# Side-chain replacements in an antibody Fv against SirA

The target is the SirA protein from Alphaproteobacteria: MFQNFTSDFFIDITDDVCPMTFVKTKLLIEKMKSGQIIEIRLCGREPLDNVPRNLKEHGHELLCLERERGSLMPYGVHRLVVKKN

The starting Fv, numbered sequentially along each chain: VH: EVQLVQSGAEVKKPGASVKVSCKASGYTFTIYEMHWVRQAPGQGLEWIGFIRPKRGKAYYRRKFQGRVTMTADTSTSTVYMELSSLRSEDTAVYYCARIDDGDVIKKILAYWGQGTLVTVSS VL: DVQVTQSPSSLSASVGDRVTITCRSSQSDRYSEDEDQLSWYLHKPGKAPQLLIYEADKRGSGVPDRFSGSGSGTDFTLTISSLQPEDFATYYCQQVYEPPATFGQGTKVEIK

The two are predicted to dock like this:
């Protein structure tokens, strides 16, 4: 239940382009403790492919990836929630 | 019926700011993005960004990042777009536009305000 | 950013002519064959833009049958089968796959 789900950290990378999208996210996650939750706001074809894939490849758990409701664009702003392992 | 009514024309000097309003009616204000588009004289349409009114979260085209701020007042169903550090090239008609009625199938800018002329001159 | 380029920039035509305008995207806009996120608008001075076509080939509500859209991937076309006096305007395509939702530079259709 994501509306009952409290994230410990938040980052908005909608202003960034790859690879900075992943770099900023990775650096923040490296400061987190195992089991903590980060919410990531991102958009665009490349970040939506690269960021979730790279975080999973680094061993973290993807809890959800969902598009913001009422959005014009299929690759518009999304909510990505990740648990650090 | 969806209606978007914008504030009146503005004349500003370079370096000033302008705040254009867009009052929405005829739908559930909080669940749809409100987009802003402008057209400078003799130029094409230019997309600026959008705001989601519920939490006031916005996305701005990189060109405008740092100069544009979009806000929403849910109590009056009104979106605002503020553009700062105005230049002569910011002279344009500014439009607010809403996506279609929220059906997953129709994601289009179907509803437009009447436009607000902003003139930047010394 | 995805760039969209229209051709021609302007054209002159007579009432009754068949008019074709093209739009090319710098990246494939294909989401699926039936869900290309490419829209077409008509814009006249002093009026708000009017949606004509969405998802590359679907007419907006109340849009006359003479307007049709086609294409997929990177290449899209707006066709006006028989130009009417009210169709002299500037036409824009817009990609709506990902932000920024960029418009083409426009095609001005003028009376000959």
């Amino acid at each position: 239940m994501f509306q009952n789900f409290t994230s410990d950290f938040f980052i908005d990378i909608t202003d960034d382009v790859c690879p900075m999208t992943f770099v900023k996210t990775k650096l923040l996650i490296e400061k987190m403790k195992s089991g903590q939750i980060i919410e990531i706001r991102l958009c665009g074809r490349e970040p939506l492919d690269n960021v979730p894939r790279n975080l999973k490849e680094h061993g973290h758990e993807l809890l959800c990836l969902e598009r913001e409701r009422g959005s014009l664009m299929p690759y518009g702003v999304h909510r990505l929630v990740v648990k650090k392992n | 019926e969806v209606q978007l009514v914008q504030s009146g024309a503005e004349v500003k000097k370079p370096g000033a700011s302008v705040k254009v309003s867009c009052k929405a009616s005829g739908y559930t204000f909080t669940i749809y993005e409100m987009h802003w588009v402008r057209q400078a004289p003799g130029q094409g349409l230019e997309w600026i960004g959008f705001i989601r009114p519920k939490r006031g979260k916005a996305y701005y085209r990189r060109k405008f990042q740092g100069r544009v701020t979009m806000t929403a007042d849910t109590s009056t169903s009104t979106v605002y777009m503020e553009l700062s550090s105005l230049r002569s090239e910011d002279t344009a008609v500014y439009y607010c536009a809403r996506i279609d009625d929220g059906d997953v199938i129709k994601k289009i800018l179907a509803y437009w305000g009447q436009g607000t002329l902003v003139t930047v001159s010394s | 950013d995805v760039q969209v380029t229209q051709s021609p920039s302007s054209l002159s035509a007579s009432v009754g002519d068949r008019v074709t305008i093209t739009c090319r995207s710098s990246q494939s806009d294909r989401y699926s064959e039936d869900e290309d996120q490419l829209s077409w608008y008509l814009h006249k001075p002093g009026k708000a833009p009017q949606l004509l076509i969405y998802e590359a080939d679907k007419r907006g509500s109340g849009v006359p049958d003479r307007f049709s859209g086609s294409g997929s991937g990177t290449d899209f076309t707006l066709t006006i089968s028989s130009l009417q006096p009210e169709d002299f305007a500037t036409y824009y395509c817009q990609q709506v796959y990902e932000p920024p939702a960029t418009f083409g530079q426009g095609t001005k259709v003028e009376i000959k």

Every structure and binding effect described here is computed, and none has been measured.

## Round 1: VL Q37F

VL Q37F is expected to leave affinity about the same, so the starting design remains the incumbent, the best so far. Glutamine and phenylalanine both rest against target Pro74 from this CDR-L1 position, and the ring finds no additional partner.

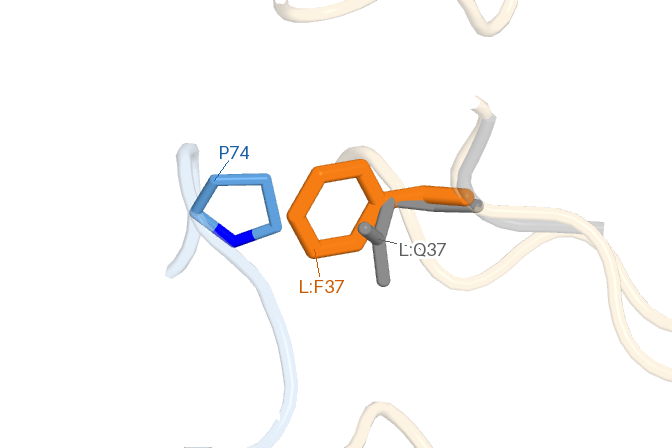
VL Q37F beside target Pro74, with the old side chain gray, the new one orange and target residues blue. In every panel, a dashed line is a polar contact in that particular model; the text counts only contacts that most of the models share.

## Round 2: VH I31N

No real change in affinity is predicted for VH I31N, and the incumbent stays. Hydrophobic or polar, this CDR-H1 residue only grazes target Arg69 and Gly70, which may explain the tolerance.

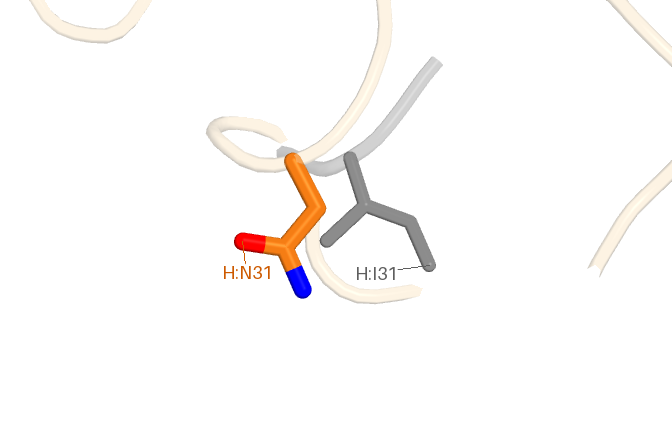
VH I31N, with no target residue near enough to draw.

## Round 3: VH K107S

VH K107S is expected to enhance affinity and becomes the incumbent. In CDR-H3, lysine lies against target Leu72 but brings its positive charge close to target Arg67. Serine keeps the Leu72 contact and adds a hydrogen bond to that residue's backbone. Both the new bond and relief from repulsion plausibly help.

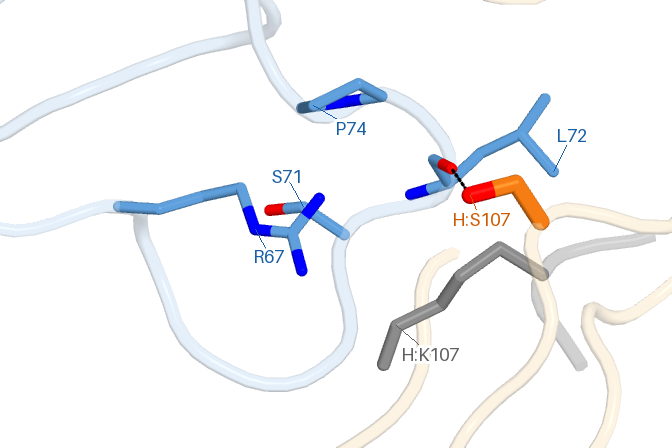
VH K107S among target Arg67, Ser71, Leu72 and Pro74.

## Round 4: VL S28N

With VL S28N, predicted affinity holds steady, and the replacement is not kept. The CDR-L1 serine only brushes target Arg45 in the incumbent, and asparagine makes no lasting contact, so there seems little to lose.

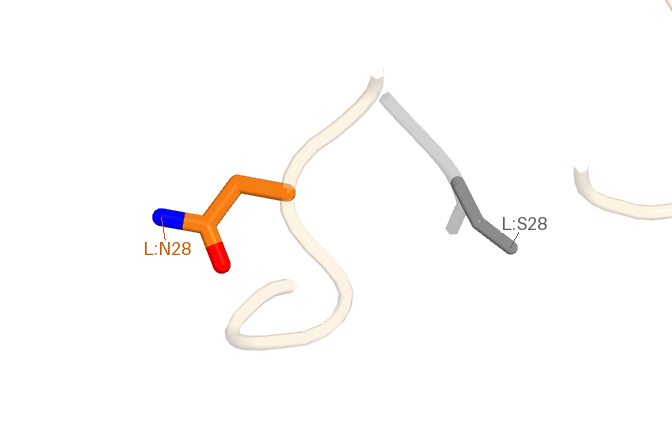
VL S28N, with the old binder laid onto the new pose and no target residue near enough to draw.

## Round 5: VL Y97L

VL Y97L is expected to enhance affinity greatly and is carried forward. Both CDR-L3 residues touch target Tyr75 and share a backbone-to-backbone hydrogen bond with it. Leucine gives up the tyrosine's contact with target Arg45, while VL Glu98 loses one with target Gly44. A smaller aliphatic side chain may fit more comfortably, but the contacts alone do not explain so large a gain.

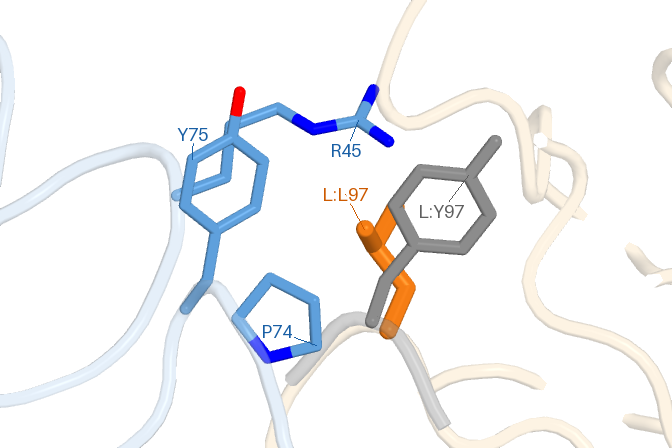
VL Y97L near target Arg45, Pro74 and Tyr75.

## Round 6: VH R52E + VL L97F

Together, VH R52E + VL L97F are expected to reduce affinity sharply, leaving the incumbent in place. In CDR-H2, VH Arg52 forms a salt bridge with target Glu68 and a hydrogen bond to the backbone of target Arg69. Glutamate pairs with target Arg41 instead, but sits near the like charge of Glu68. VH Arg55 also loses its bridge to target Glu39 and approaches the positive Arg41.

VL Phe97 still touches target Tyr75 but lacks the backbone hydrogen bond. Either replacement, or both, could be responsible.

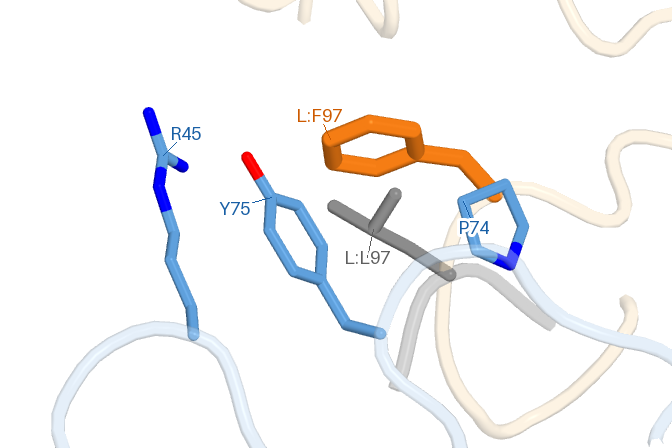
VL L97F near target Arg45, Pro74 and Tyr75.

## Round 7: VH H35R

A large reduction in affinity is expected from VH H35R, which is dropped. The CDR-H1 histidine sits against target Leu72. A long, charged arginine may be hard to accommodate beside that hydrophobic residue, but the variant cannot be placed reliably, so this explanation is tentative.

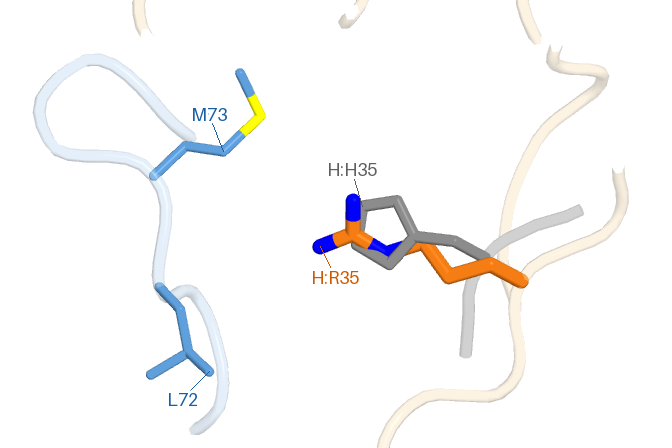
VH H35R with target Leu72 and Met73.

## Round 8: VL A101L

VL A101L is expected to reduce affinity, so alanine stays. From CDR-L3, alanine touches target Met73, and leucine reaches target Leu72 as well. However, the binder shifts, separating VH Phe50 from target Val77 and breaking the salt bridge between VH Arg52 and target Glu68. The added bulk appears to cost more elsewhere than it gains locally.

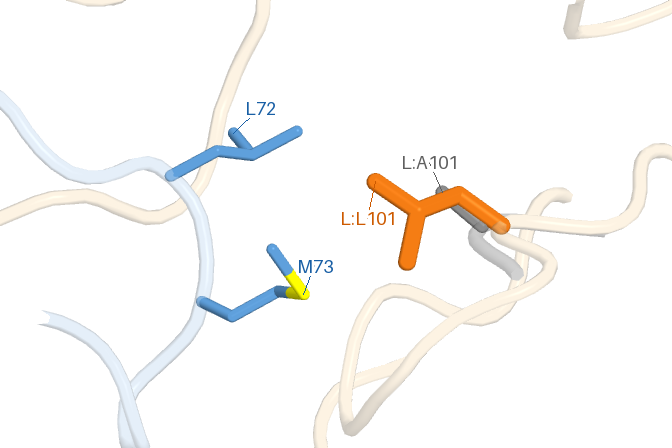
VL A101L beside target Leu72 and Met73, with the old binder laid onto the new pose.

## Round 9: VH F50Y + VH R52E

Affinity is expected to change little with VH F50Y + VH R52E, and neither is kept. VH Tyr50 contacts target Met73, whereas phenylalanine met target Val77. VH Glu52 again bridges to target Arg41 while lying near target Glu68, and VH Arg55 switches its bridge from target Glu39 to Glu68.

These trades may cancel out. R52E is thus tolerated in some company, which casts suspicion on L97F in round 6 without isolating it.

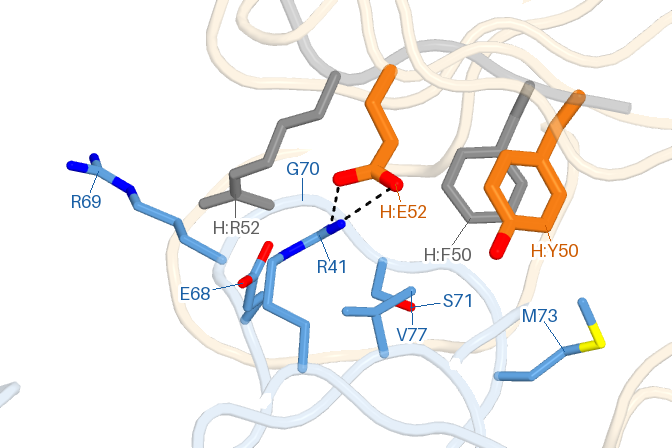
VH F50Y + VH R52E with target residues including Arg41, Glu68, Met73 and Val77.

## Round 10: VL V96L

VL V96L is expected to reduce affinity greatly and is set aside. The CDR-L3 valine lightly touches target Leu72, Met73 and Pro74. Leucine settles against Leu72, but VH Ser107 loses its own packing there. The longer side chain may crowd a site shared by both chains.

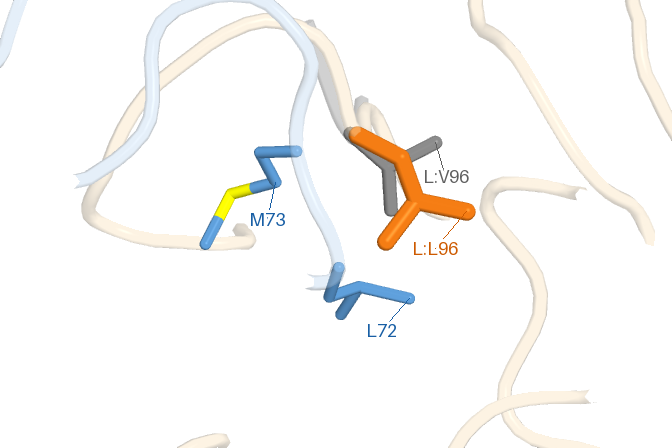
VL V96L beside target Leu72 and Met73.

## Round 11: VH I31D + VH L109Y

The pair VH I31D + VH L109Y leaves predicted affinity about level, and the incumbent stands. VH Asp31 stays at the fringe of target Arg69 and Gly70, forming no salt bridge. In CDR-H3, VH Tyr109 meets target Leu72 as leucine does. VL Leu97 gains a contact with target Pro74, to no evident benefit.

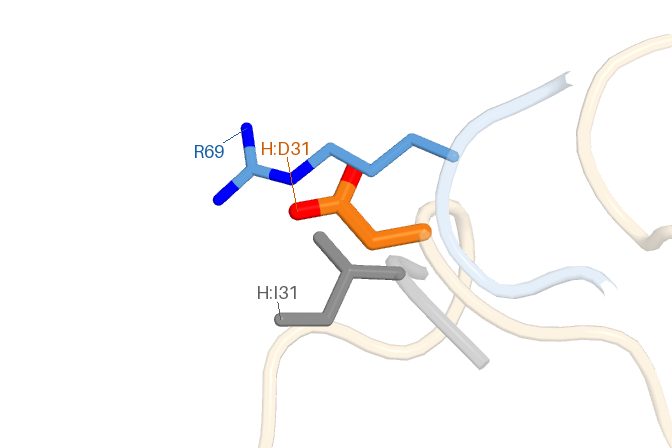
VH I31D near target Arg69.

## Round 12: VH Y59F

VH Y59F is expected to be neutral for affinity and is not adopted. Either ring at this CDR-H2 position lies against target Thr14 and Cys43, suggesting that the hydroxyl contributes little.

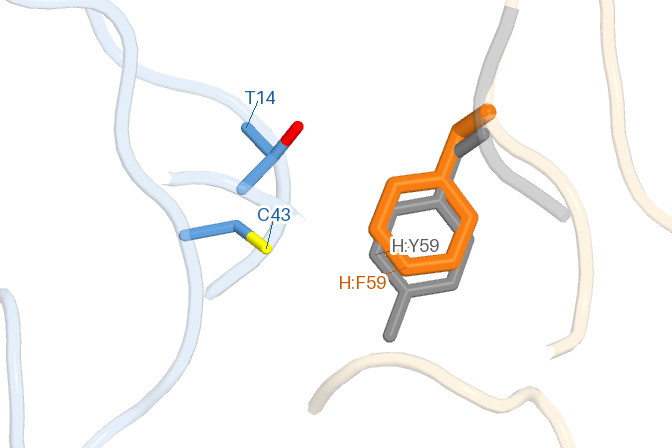
VH Y59F beside target Thr14 and Cys43.

## Round 13: VH R52Q

Enhanced affinity is expected from VH R52Q, making it the new incumbent. Glutamine exchanges arginine's bonds to target Glu68 and Arg69 for a hydrogen bond to target Arg41 and contact with target Val77. Meanwhile, VH Arg55 takes over the salt bridge to Glu68. A neutral amide may suit a position between opposite charges because it can form hydrogen bonds while repelling neither.

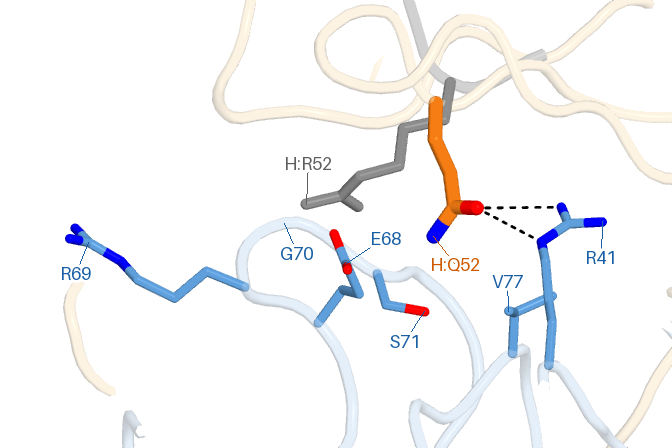
VH R52Q with target residues including Arg41, Glu68, Arg69 and Val77.

## Round 14: VH L109V + VL Q37I

VH L109V + VL Q37I is expected to reduce affinity, and both replacements are discarded. The shorter VH Val109 no longer holds target Leu72, and VH Ser107 loses its packing and hydrogen bond there too. VL Ile37 preserves the contact with target Pro74. A looser grip on Leu72 is a plausible cause, despite a new hydrogen bond from VH Gln52 to target Glu68, but neither replacement is tested alone.

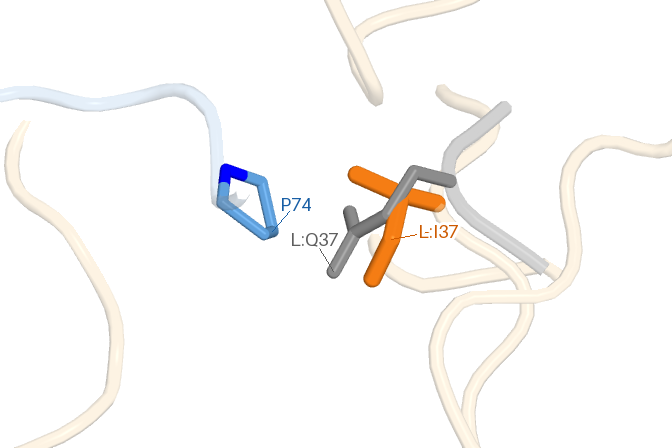
VL Q37I beside target Pro74.

## Round 15: VH Q52D + VH R55Y

Combining VH Q52D + VH R55Y is expected to reduce affinity, so the incumbent is unchanged. Aspartate turns the hydrogen bond with target Arg41 into a salt bridge, but puts negative charge near target Glu68. VH Tyr55 leans on Arg41 and cannot replace arginine's bridges to target Glu39 and Glu68. The pair probably complements this acidic patch less well.

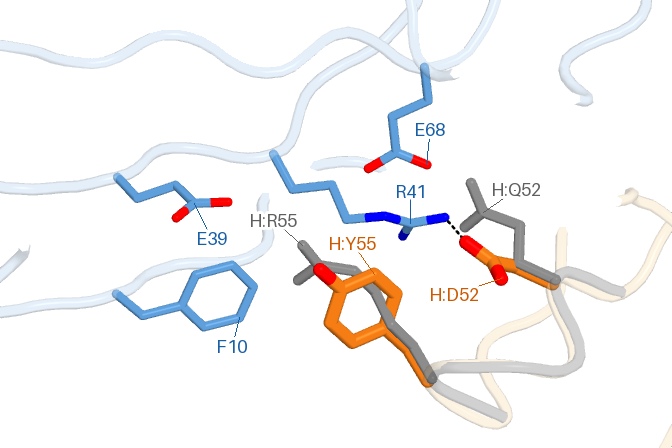
VH Q52D + VH R55Y near target Phe10, Glu39, Arg41 and Glu68, with the old binder laid onto the new pose.

## Round 16: VH S107G + VL Q37F

VH S107G + VL Q37F is expected to enhance affinity, and both are kept. Glycine gives up serine's packing against target Leu72 and bonds to it backbone to backbone, while VL Phe37 maintains the contact with target Pro74. Elsewhere, VH Glu33, Lys57 and Ile105 gain contacts with target Gly70, Phe10 and Arg67, respectively.

Since Q37F alone is neutral in round 1, glycine is the likelier contributor, perhaps by letting CDR-H3 settle closer. The background has changed, however, so phenylalanine may also help.

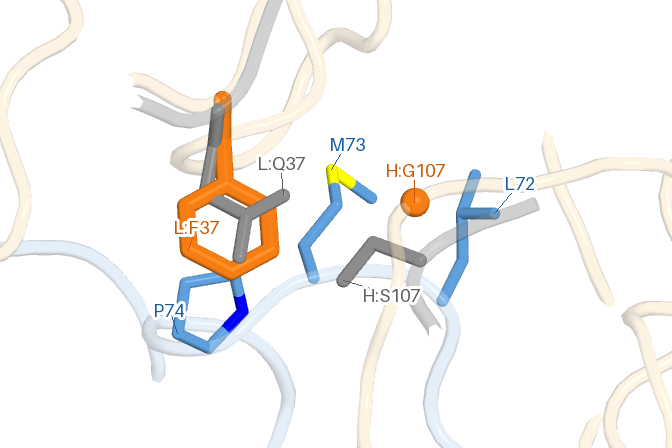
VH S107G + VL Q37F with target Leu72, Met73 and Pro74.

## The resulting design

The best design overall carries VH R52Q + VH K107G + VL Q37F + VL Y97L. Its interface is modelled with confidence, and its predicted affinity is far higher than that of the start.

Its sequence: VH: EVQLVQSGAEVKKPGASVKVSCKASGYTFTIYEMHWVRQAPGQGLEWIGFIQPKRGKAYYRRKFQGRVTMTADTSTSTVYMELSSLRSEDTAVYYCARIDDGDVIKGILAYWGQGTLVTVSS VL: DVQVTQSPSSLSASVGDRVTITCRSSQSDRYSEDEDFLSWYLHKPGKAPQLLIYEADKRGSGVPDRFSGSGSGTDFTLTISSLQPEDFATYYCQQVLEPPATFGQGTKVEIK

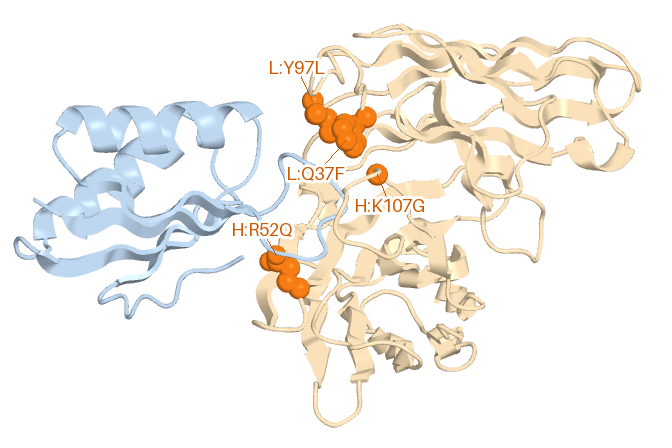
The final complex, with the target pale blue, the binder pale orange and side chains that differ from the start as orange spheres.

## What SirA wants from a binder

The predictions favor a close fit around the target loop from Gly70 to Tyr75. VH Glu33, His35, Ile99 and Leu109 surround target Leu72 together with VL Val96, while VL Tyr31 and Phe37 meet target Pro74. VH position 107 does best with a small, uncharged residue that bonds to the loop's backbone. At VL position 97, leucine with its backbone bond to target Tyr75 is preferred over tyrosine.

At the charged patch, the predictions favor neutral, polar VH Gln52 facing target Arg41, with positive VH Arg55 bridging target Glu39 and Glu68. VH positions 31 and 59 and VL position 28 tolerate the replacements tried.

The predictions argue against lysine at VH 107, arginine at VH 35, and extra bulk at VL 96 or 101. Shortening VH Leu109 and placing an acid at VH 52 also look unpromising, though that evidence comes only from paired replacements.